Client: The site I want to bind, on a DUF3791 domain-containing protein from Bacteroidales, mixes greasy helical surface with charged side chains. How can an antibody Fv cover one while accommodating the other?

Target: MSKETLNIIEYTIALVNEFAKRYGLSEEDSFQYIDKYNGMELINQCYEIMHTLSFSDSVEGMASYCRRNGGAL

Starting Fv: VH: EVQLVESGGGLVQPGGSLRLSCAASGFSIDDYIIHWVRQAPGKGLEWVAGIHPDEGSTYYADSVKGRFTISADTSKNTAYLQMNSLRAEDTAVYYCARPAVTERDRQGYWGQGTLVTVSS VL: DIQMTQSPSSLSASVGDRVTITCRASQDIVVLLAWYQQKPGKAPKLLISWGDILASGVPSRFSGSGSGTDFTLTISSLQPEDFATYYCQQLSNFPFTFGQGTKVEIK

Here is the predicted structure of the unmutated complex.
Amino acid sequence: MSKETLNIIEYTIALVNEFAKRYGLSEEDSFQYIDKYNGMELINQCYEIMHTLSFSDSVEGMASYCRRNGGAL
Amino acid sequence: EVQLVESGGGLVQPGGSLRLSCAASGFSIDDYIIHWVRQAPGKGLEWVAGIHPDEGSTYYADSVKGRFTISADTSKNTAYLQMNSLRAEDTAVYYCARPAVTERDRQGYWGQGTLVTVSS
Amino acid sequence: DIQMTQSPSSLSASVGDRVTITCRASQDIVVLLAWYQQKPGKAPKLLISWGDILASGVPSRFSGSGSGTDFTLTISSLQPEDFATYYCQQLSNFPFTFGQGTKVEIK
Repeated sequence: MSKETLNIIEYTIALVNEFAKRYGLSEEDSFQYIDKYNGMELINQCYEIMHTLSFSDSVEGMASYCRRNGGAL
Repeated sequence: EVQLVESGGGLVQPGGSLRLSCAASGFSIDDYIIHWVRQAPGKGLEWVAGIHPDEGSTYYADSVKGRFTISADTSKNTAYLQMNSLRAEDTAVYYCARPAVTERDRQGYWGQGTLVTVSS
Repeated sequence: DIQMTQSPSSLSASVGDRVTITCRASQDIVVLLAWYQQKPGKAPKLLISWGDILASGVPSRFSGSGSGTDFTLTISSLQPEDFATYYCQQLSNFPFTFGQGTKVEIK
């Protein structure tokens, strides 16, 4: 596993947890929601800019992306 | 209040050098990518260079690679653009900017710009 | 490098018109697109981030849409203060390239 892949995984875990806090979800429910609405693709394609943002900004971007893909949050 | 102030522009002959400064206040440049964007007279915006001061990563447009060097002094909360081997096509207003995605303000921060004129 | 192509290069419209400006990326940028407004002699001002998130203080007549490669900025009812040049910028990969700009003139 490359260092880059490990960094993306660590970022993803942190973002999922911050999303859970923002929306009052369990960590499992946060992951399932983000995954259902294609949010893992956002992270995988856009990591380079996303990891440079505050988690608050990244959570807002993720929530917006999930809503345009059908999410209710 | 977040503010970016560019300085160091002026008139220079082709082949000359200038160093631009971007002094930041109201936030730590450690926390953000700082960009330089330029605009030639009557033309569009061109991204020039970026730095992530905490990571030390630097990035350049092909048009300036090898001639320009972006750097940061986090103790002075200031980014710099060292411009060497200047050409007439480098004539532009140079803006420094912080990425446009901060949650609270969502306005993206740009300096006022500093004019660089490269002319014989 | 990701090239950004804006359309049209310029347009003239009347106060109250619906105006649309498009931006096409040469590669998939998901939603990492920003829109800026620039008035003569001023620095650019952020209008939209993440393809569709309205920046603070920007009137609700501005909206963004799109994902992947095709993005649109819409002004639902053009106002006199909207006379400006508009730029898109991708933030997916370095270098963070801009479109060539769209000049909006009020008839």

Consultant: All structures and binding effects here are model predictions, not laboratory measurements. H: and L: mark the binder's heavy and light chains, target residues have no prefix, and numbering is sequential along each chain.

Initially, the light chain covers the hydrophobic L42, C46, I49, M50 and Y65 and pairs with R68, while the heavy chain meets H51, T52 and L53.

Client: Could L:S92W/L:F96S cost the binder some grip?

Consultant: Yes, the predicted grip loosens, and no reliable pose emerges. In CDR-L3, L:S92 only grazes Q45 and E48, while L:F96 packs against I49. Losing that aromatic cover may hurt, but the bulky tryptophan could also be responsible.

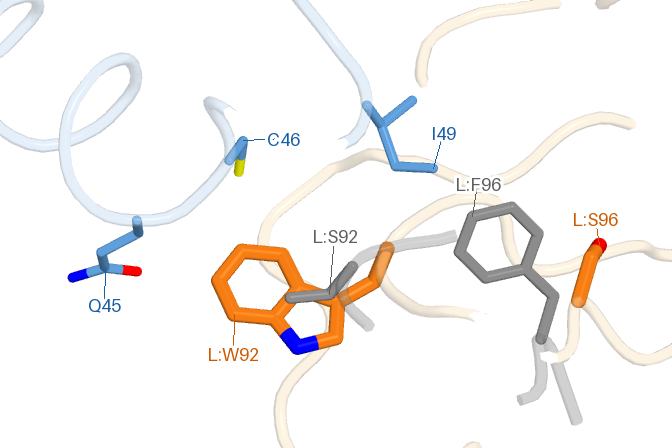
L:S92W/L:F96S near Q45, C46 and I49, with old side chains gray, new ones orange and target residues blue. In every panel, a dashed line is a polar contact in that particular model; some don't hold up in repeat predictions, and the text doesn't count them.

Client: What's the verdict on L:I53V?

Consultant: Favorable: stronger predicted binding, making this the current lead. In CDR-L2, isoleucine rests on S64, whereas the shorter valine only brushes E60 and S64, and L:W50 loses contact with L42. These contacts don't explain the gain.

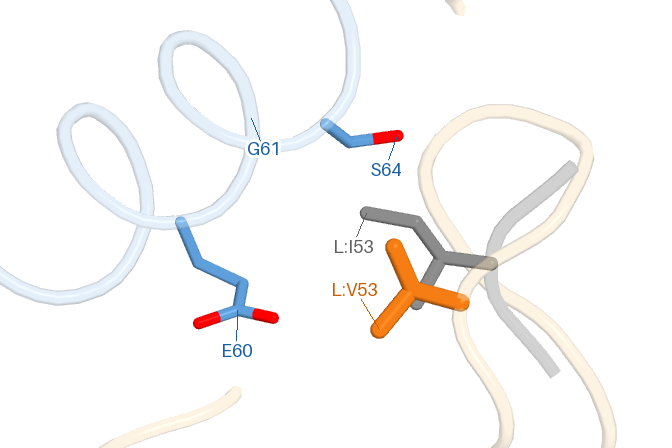
L:I53V beside E60, G61 and S64.

Client: Is L:V30L a favorable change?

Consultant: No, it is predicted to be strongly unfavorable. This CDR-L1 valine sits against L42, Q45, C46 and Y65. Leucine is also hydrophobic yet gives no dependable pose, suggesting that shape matters here.

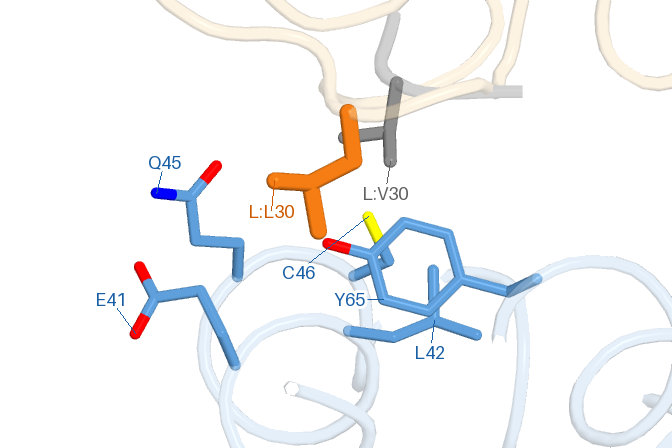
L:V30L among L42, Q45, C46 and Y65.

Client: Is the L:S92Y variant worth pursuing?

Consultant: Yes, it is predicted to bind better and becomes the current lead. Serine only skims I49, while tyrosine packs against C46. Its ring probably covers nonpolar surface that serine cannot reach.

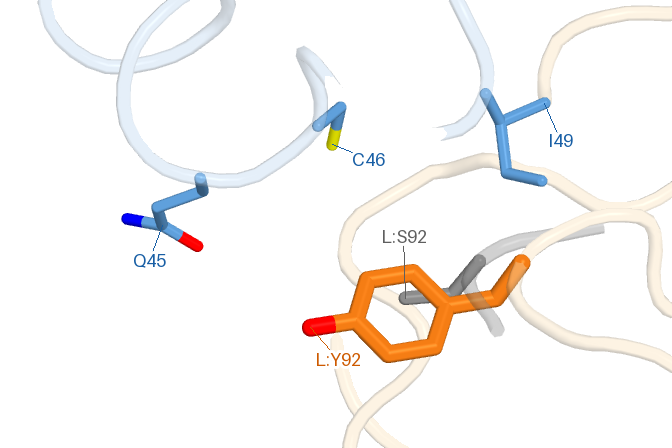
L:S92Y near Q45, C46 and I49.

Client: How would binding shift with H:E55Y/L:V30N?

Consultant: It would likely weaken greatly, with no trustworthy pose. H:E55 in CDR-H2 lightly touches H51 in the current lead, and L:V30 lies against Q45 and C46. Polar asparagine may suit that snug spot poorly, though the mutations aren't separated.

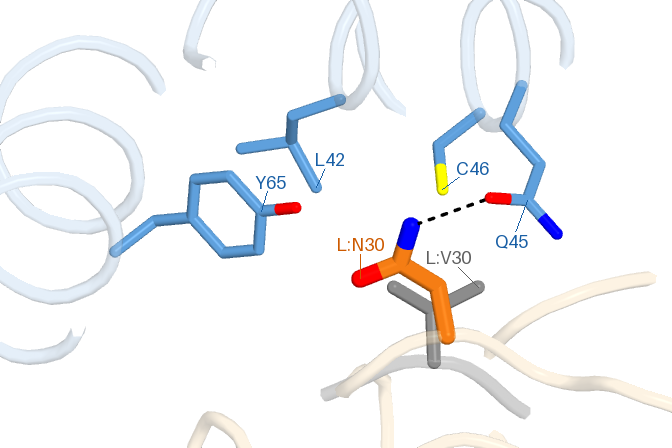
L:V30N near Q45, C46 and Y65.

Client: Describe the change in affinity from L:W50Y.

Consultant: Predicted affinity falls sharply. This CDR-L2 tryptophan packs against M50, L53 and G61 and hydrogen-bonds to the D57 backbone. Tyrosine yields no convincing pose, presumably because its smaller ring cannot reproduce the indole's coverage and bonding geometry.

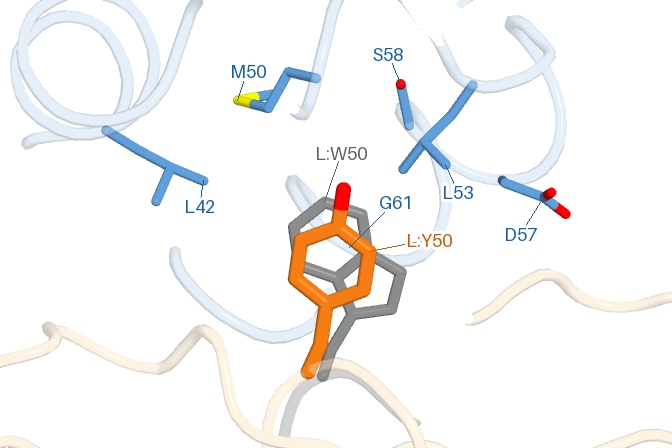
L:W50Y among M50, L53, D57 and G61.

Client: Could L:V31D/L:F94M weaken the hold?

Consultant: Yes, the modelled hold weakens severely, leaving the pose uncertain. L:V31 in CDR-L1 leans on Y65 and R68, and L:F94 in CDR-L3 on I49. Despite the nearby arginine, burying aspartate may be costly, though methionine could contribute.

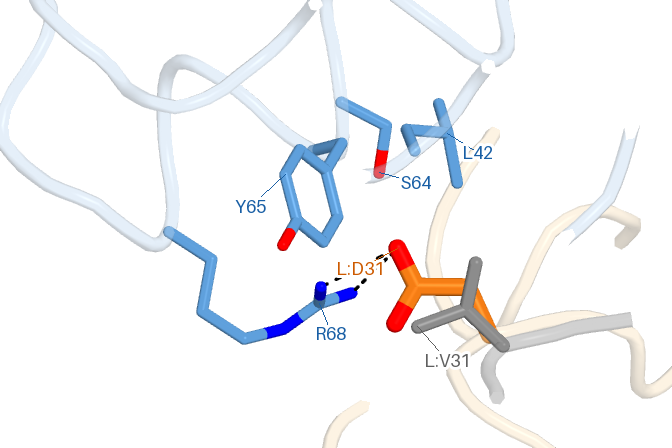
L:V31D beside Y65 and R68.

Client: What's the verdict on H:Y32F/L:G51S?

Consultant: Unfavorable: weaker predicted binding. H:Y32 in CDR-H1 packs against S54, which phenylalanine scarcely reaches. L:51 grazes R68 either way, and L:L32 gains contact with I49. The missing hydroxyl may matter, or serine may strain CDR-L2.

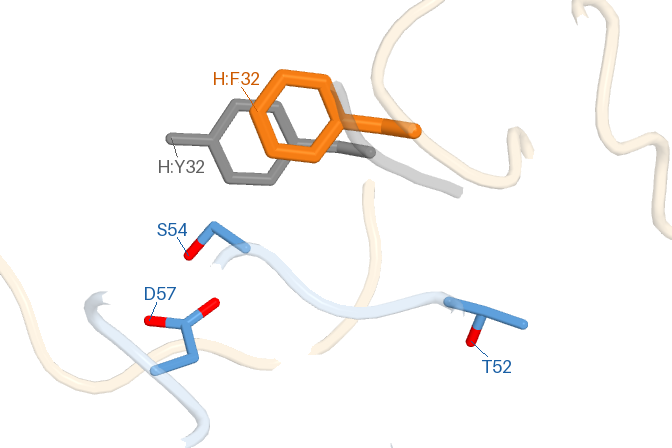
H:Y32F near T52, S54 and D57.

Client: Does H:I33T help?

Consultant: It is predicted to be neutral, so the current lead stays. Threonine gives up most of isoleucine's packing on T52, while L:L32 gains contact with I49. This CDR-H1 position seems to tolerate a smaller side chain.

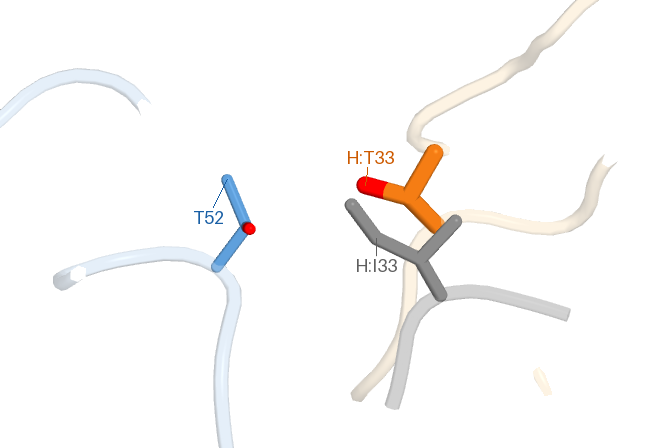
H:I33T beside T52.

Client: Is the reversal L:V53I worth pursuing?

Consultant: Not for binding, which is predicted to be about unchanged, so valine stays. Isoleucine packs against E60 and S64 where valine only brushes them. Valine's earlier advantage may therefore depend on context.

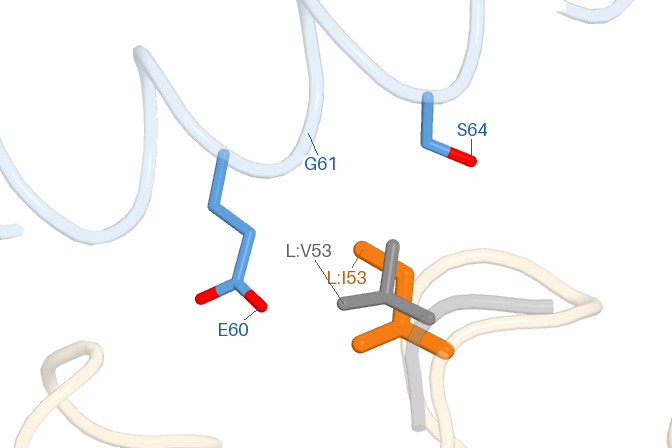
L:V53I beside E60, G61 and S64.

Client: How would binding shift with H:A100G/L:F94P?

Consultant: It would probably strengthen, and this becomes the current lead. H:A100 in CDR-H3 grazes D57 and L:F94 packs against I49, yet neither replacement keeps a steady contact. Glycine and proline might improve loop shape, but the contacts offer no explanation.

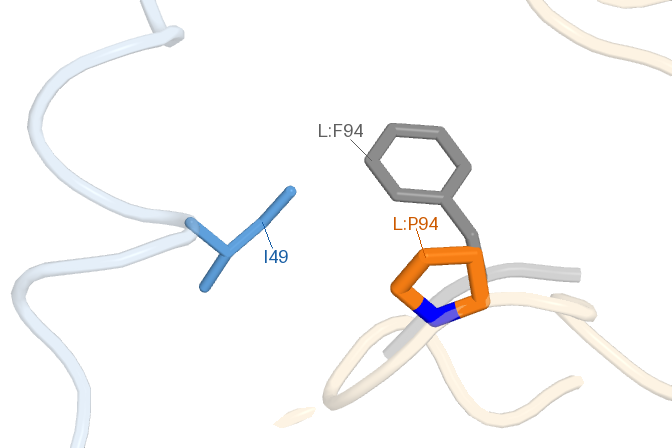
L:F94P near I49.

Client: What happens to affinity with H:E55N/L:D52H?

Consultant: Predicted affinity drops steeply, and no pose is reliable. H:E55 hydrogen-bonds to H51, while L:D52 in CDR-L2 hydrogen-bonds to S64 and forms a salt bridge with R68. Either lost carboxylate could be responsible.

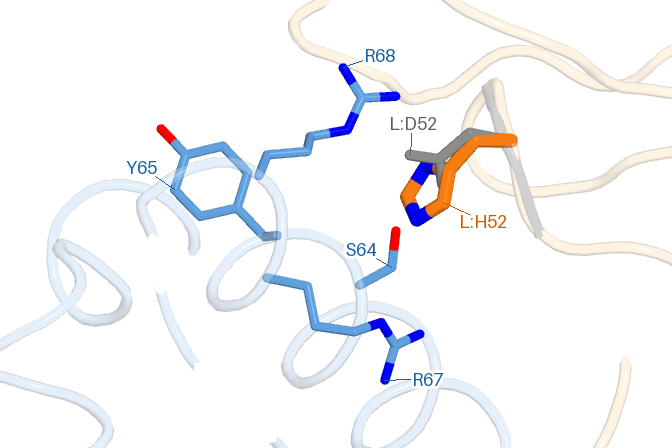
L:D52H, laid onto the earlier design's pose, near S64, Y65 and R68.

Client: Could H:I33Y/H:E103L cost some grip?

Consultant: Yes, the predicted grip loosens drastically, without a credible pose. H:I33 sits on T52, and H:E103 in CDR-H3 lies near the like-charged E60. Removing that repulsion might be expected to help, but tyrosine may crowd T52, or leucine may suit these polar surroundings poorly.

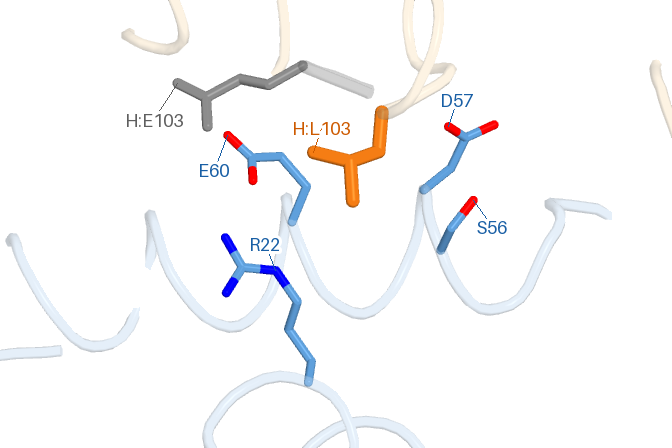
H:E103L near S56, D57 and E60.

Client: And the verdict on L:L32H/L:L91R?

Consultant: Very unfavorable: much weaker predicted binding and no settled pose. L:L32 in CDR-L1 covers C46 and I49, which L:L91 in CDR-L3 also just reaches at I49. Polar or charged groups are probably hard to bury on this greasy patch.

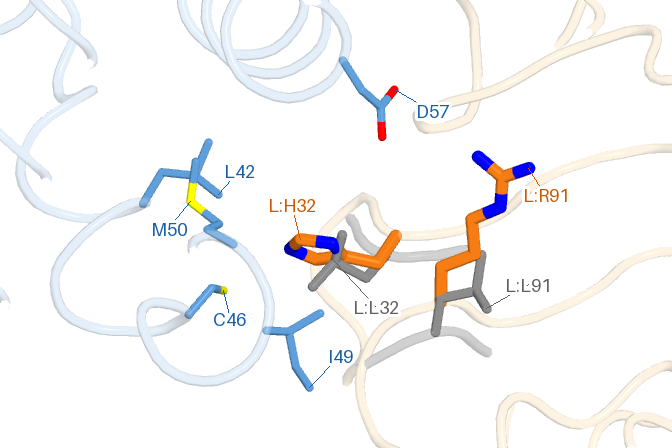
L:L32H/L:L91R near C46, I49 and M50.

Client: Is L:V30F beneficial?

Consultant: No, predicted binding is far weaker. Phenylalanine keeps valine's contacts with Q45 and C46 and adds E41, L42 and Y65, while H:V101 gains D57 and L:W50 regains L42. More contact doesn't ensure a better fit; as with leucine, extra bulk may be the problem.

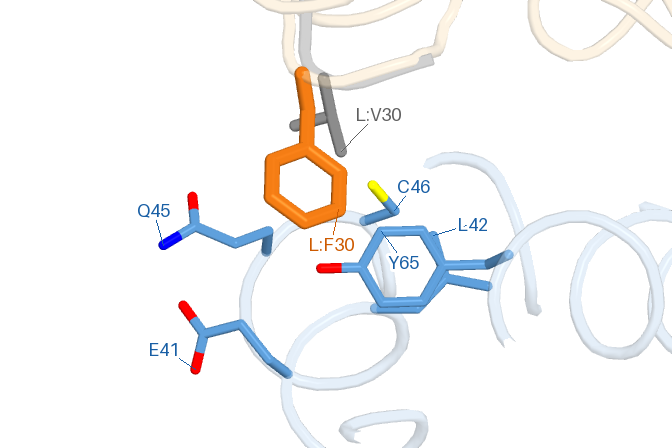
L:V30F among E41, L42, Q45, C46 and Y65.

Client: Is H:T102N/L:D52G worth pursuing?

Consultant: No, it is predicted to bind much worse. In CDR-H3, asparagine forms a backbone hydrogen bond with D57, where threonine only skims S56 and D57. Glycine, however, loses the S64 hydrogen bond and R68 salt bridge. Both variants lacking L:D52 fare badly, which implicates it without isolating it.

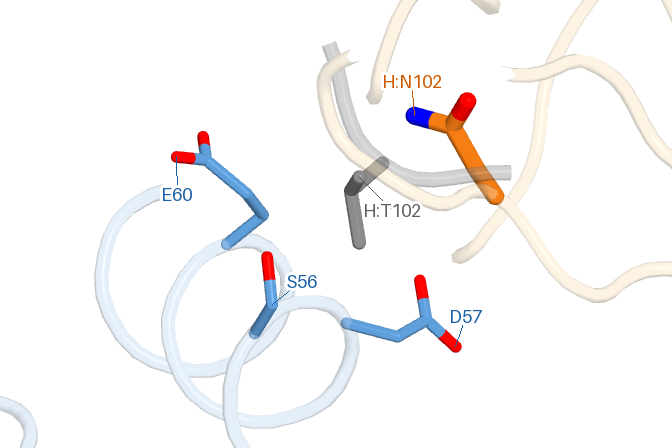
H:T102N beside S56, D57 and E60.

Client: How would binding shift with H:H52Y/L:L91P?

Consultant: It would probably strengthen, giving a new current lead. In CDR-H2, tyrosine packs on T52 as histidine does, and proline, like leucine, grazes I49. The gains appear in CDR-H3: H:V101 packs against D57, H:E103 against S56, and H:R106 forms a salt bridge with E60. That loop may settle better, though neither mutation can be credited alone.

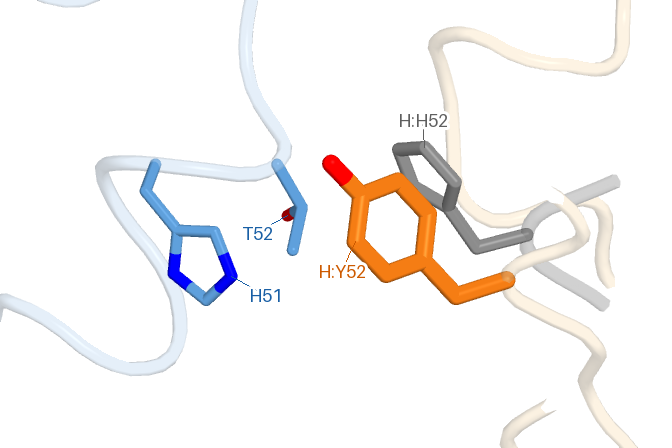
H:H52Y beside H51 and T52.

Client: Which design is best overall?

Consultant: That last one, carrying H:H52Y/H:A100G/L:I53V/L:L91P/L:S92Y/L:F94P. It is predicted to bind far better than the start, with a confidently modelled interface.

Final Fv: VH: EVQLVESGGGLVQPGGSLRLSCAASGFSIDDYIIHWVRQAPGKGLEWVAGIYPDEGSTYYADSVKGRFTISADTSKNTAYLQMNSLRAEDTAVYYCARPGVTERDRQGYWGQGTLVTVSS VL: DIQMTQSPSSLSASVGDRVTITCRASQDIVVLLAWYQQKPGKAPKLLISWGDVLASGVPSRFSGSGSGTDFTLTISSLQPEDFATYYCQQPYNPPFTFGQGTKVEIK

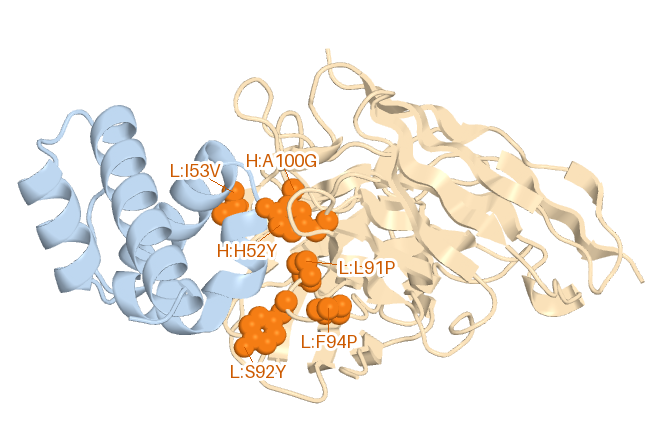
The final complex, with the target pale blue, the binder pale orange and side chains that differ from the start as orange spheres.

Client: So what does this target want from a binder?

Consultant: The predictions favor closely fitted nonpolar cover: tryptophan at L:50 over L42, M50, L53 and G61, compact valine at L:30, and tyrosine at L:92 against C46. With less direct evidence, they favor keeping L:V31, L:L32 and L:F96 hydrophobic.

Around that core, they favor complementary polar partners: L:D52 for S64 and R68, H:E55 for H51, and H:R106 for E60, with H:Y32 on S54 and H:Y52 on T52. There is some latitude at H:33 and L:53. They argue against enlarging L:30, shrinking L:50, removing the L:52 carboxylate, or placing polar groups on the hydrophobic patch.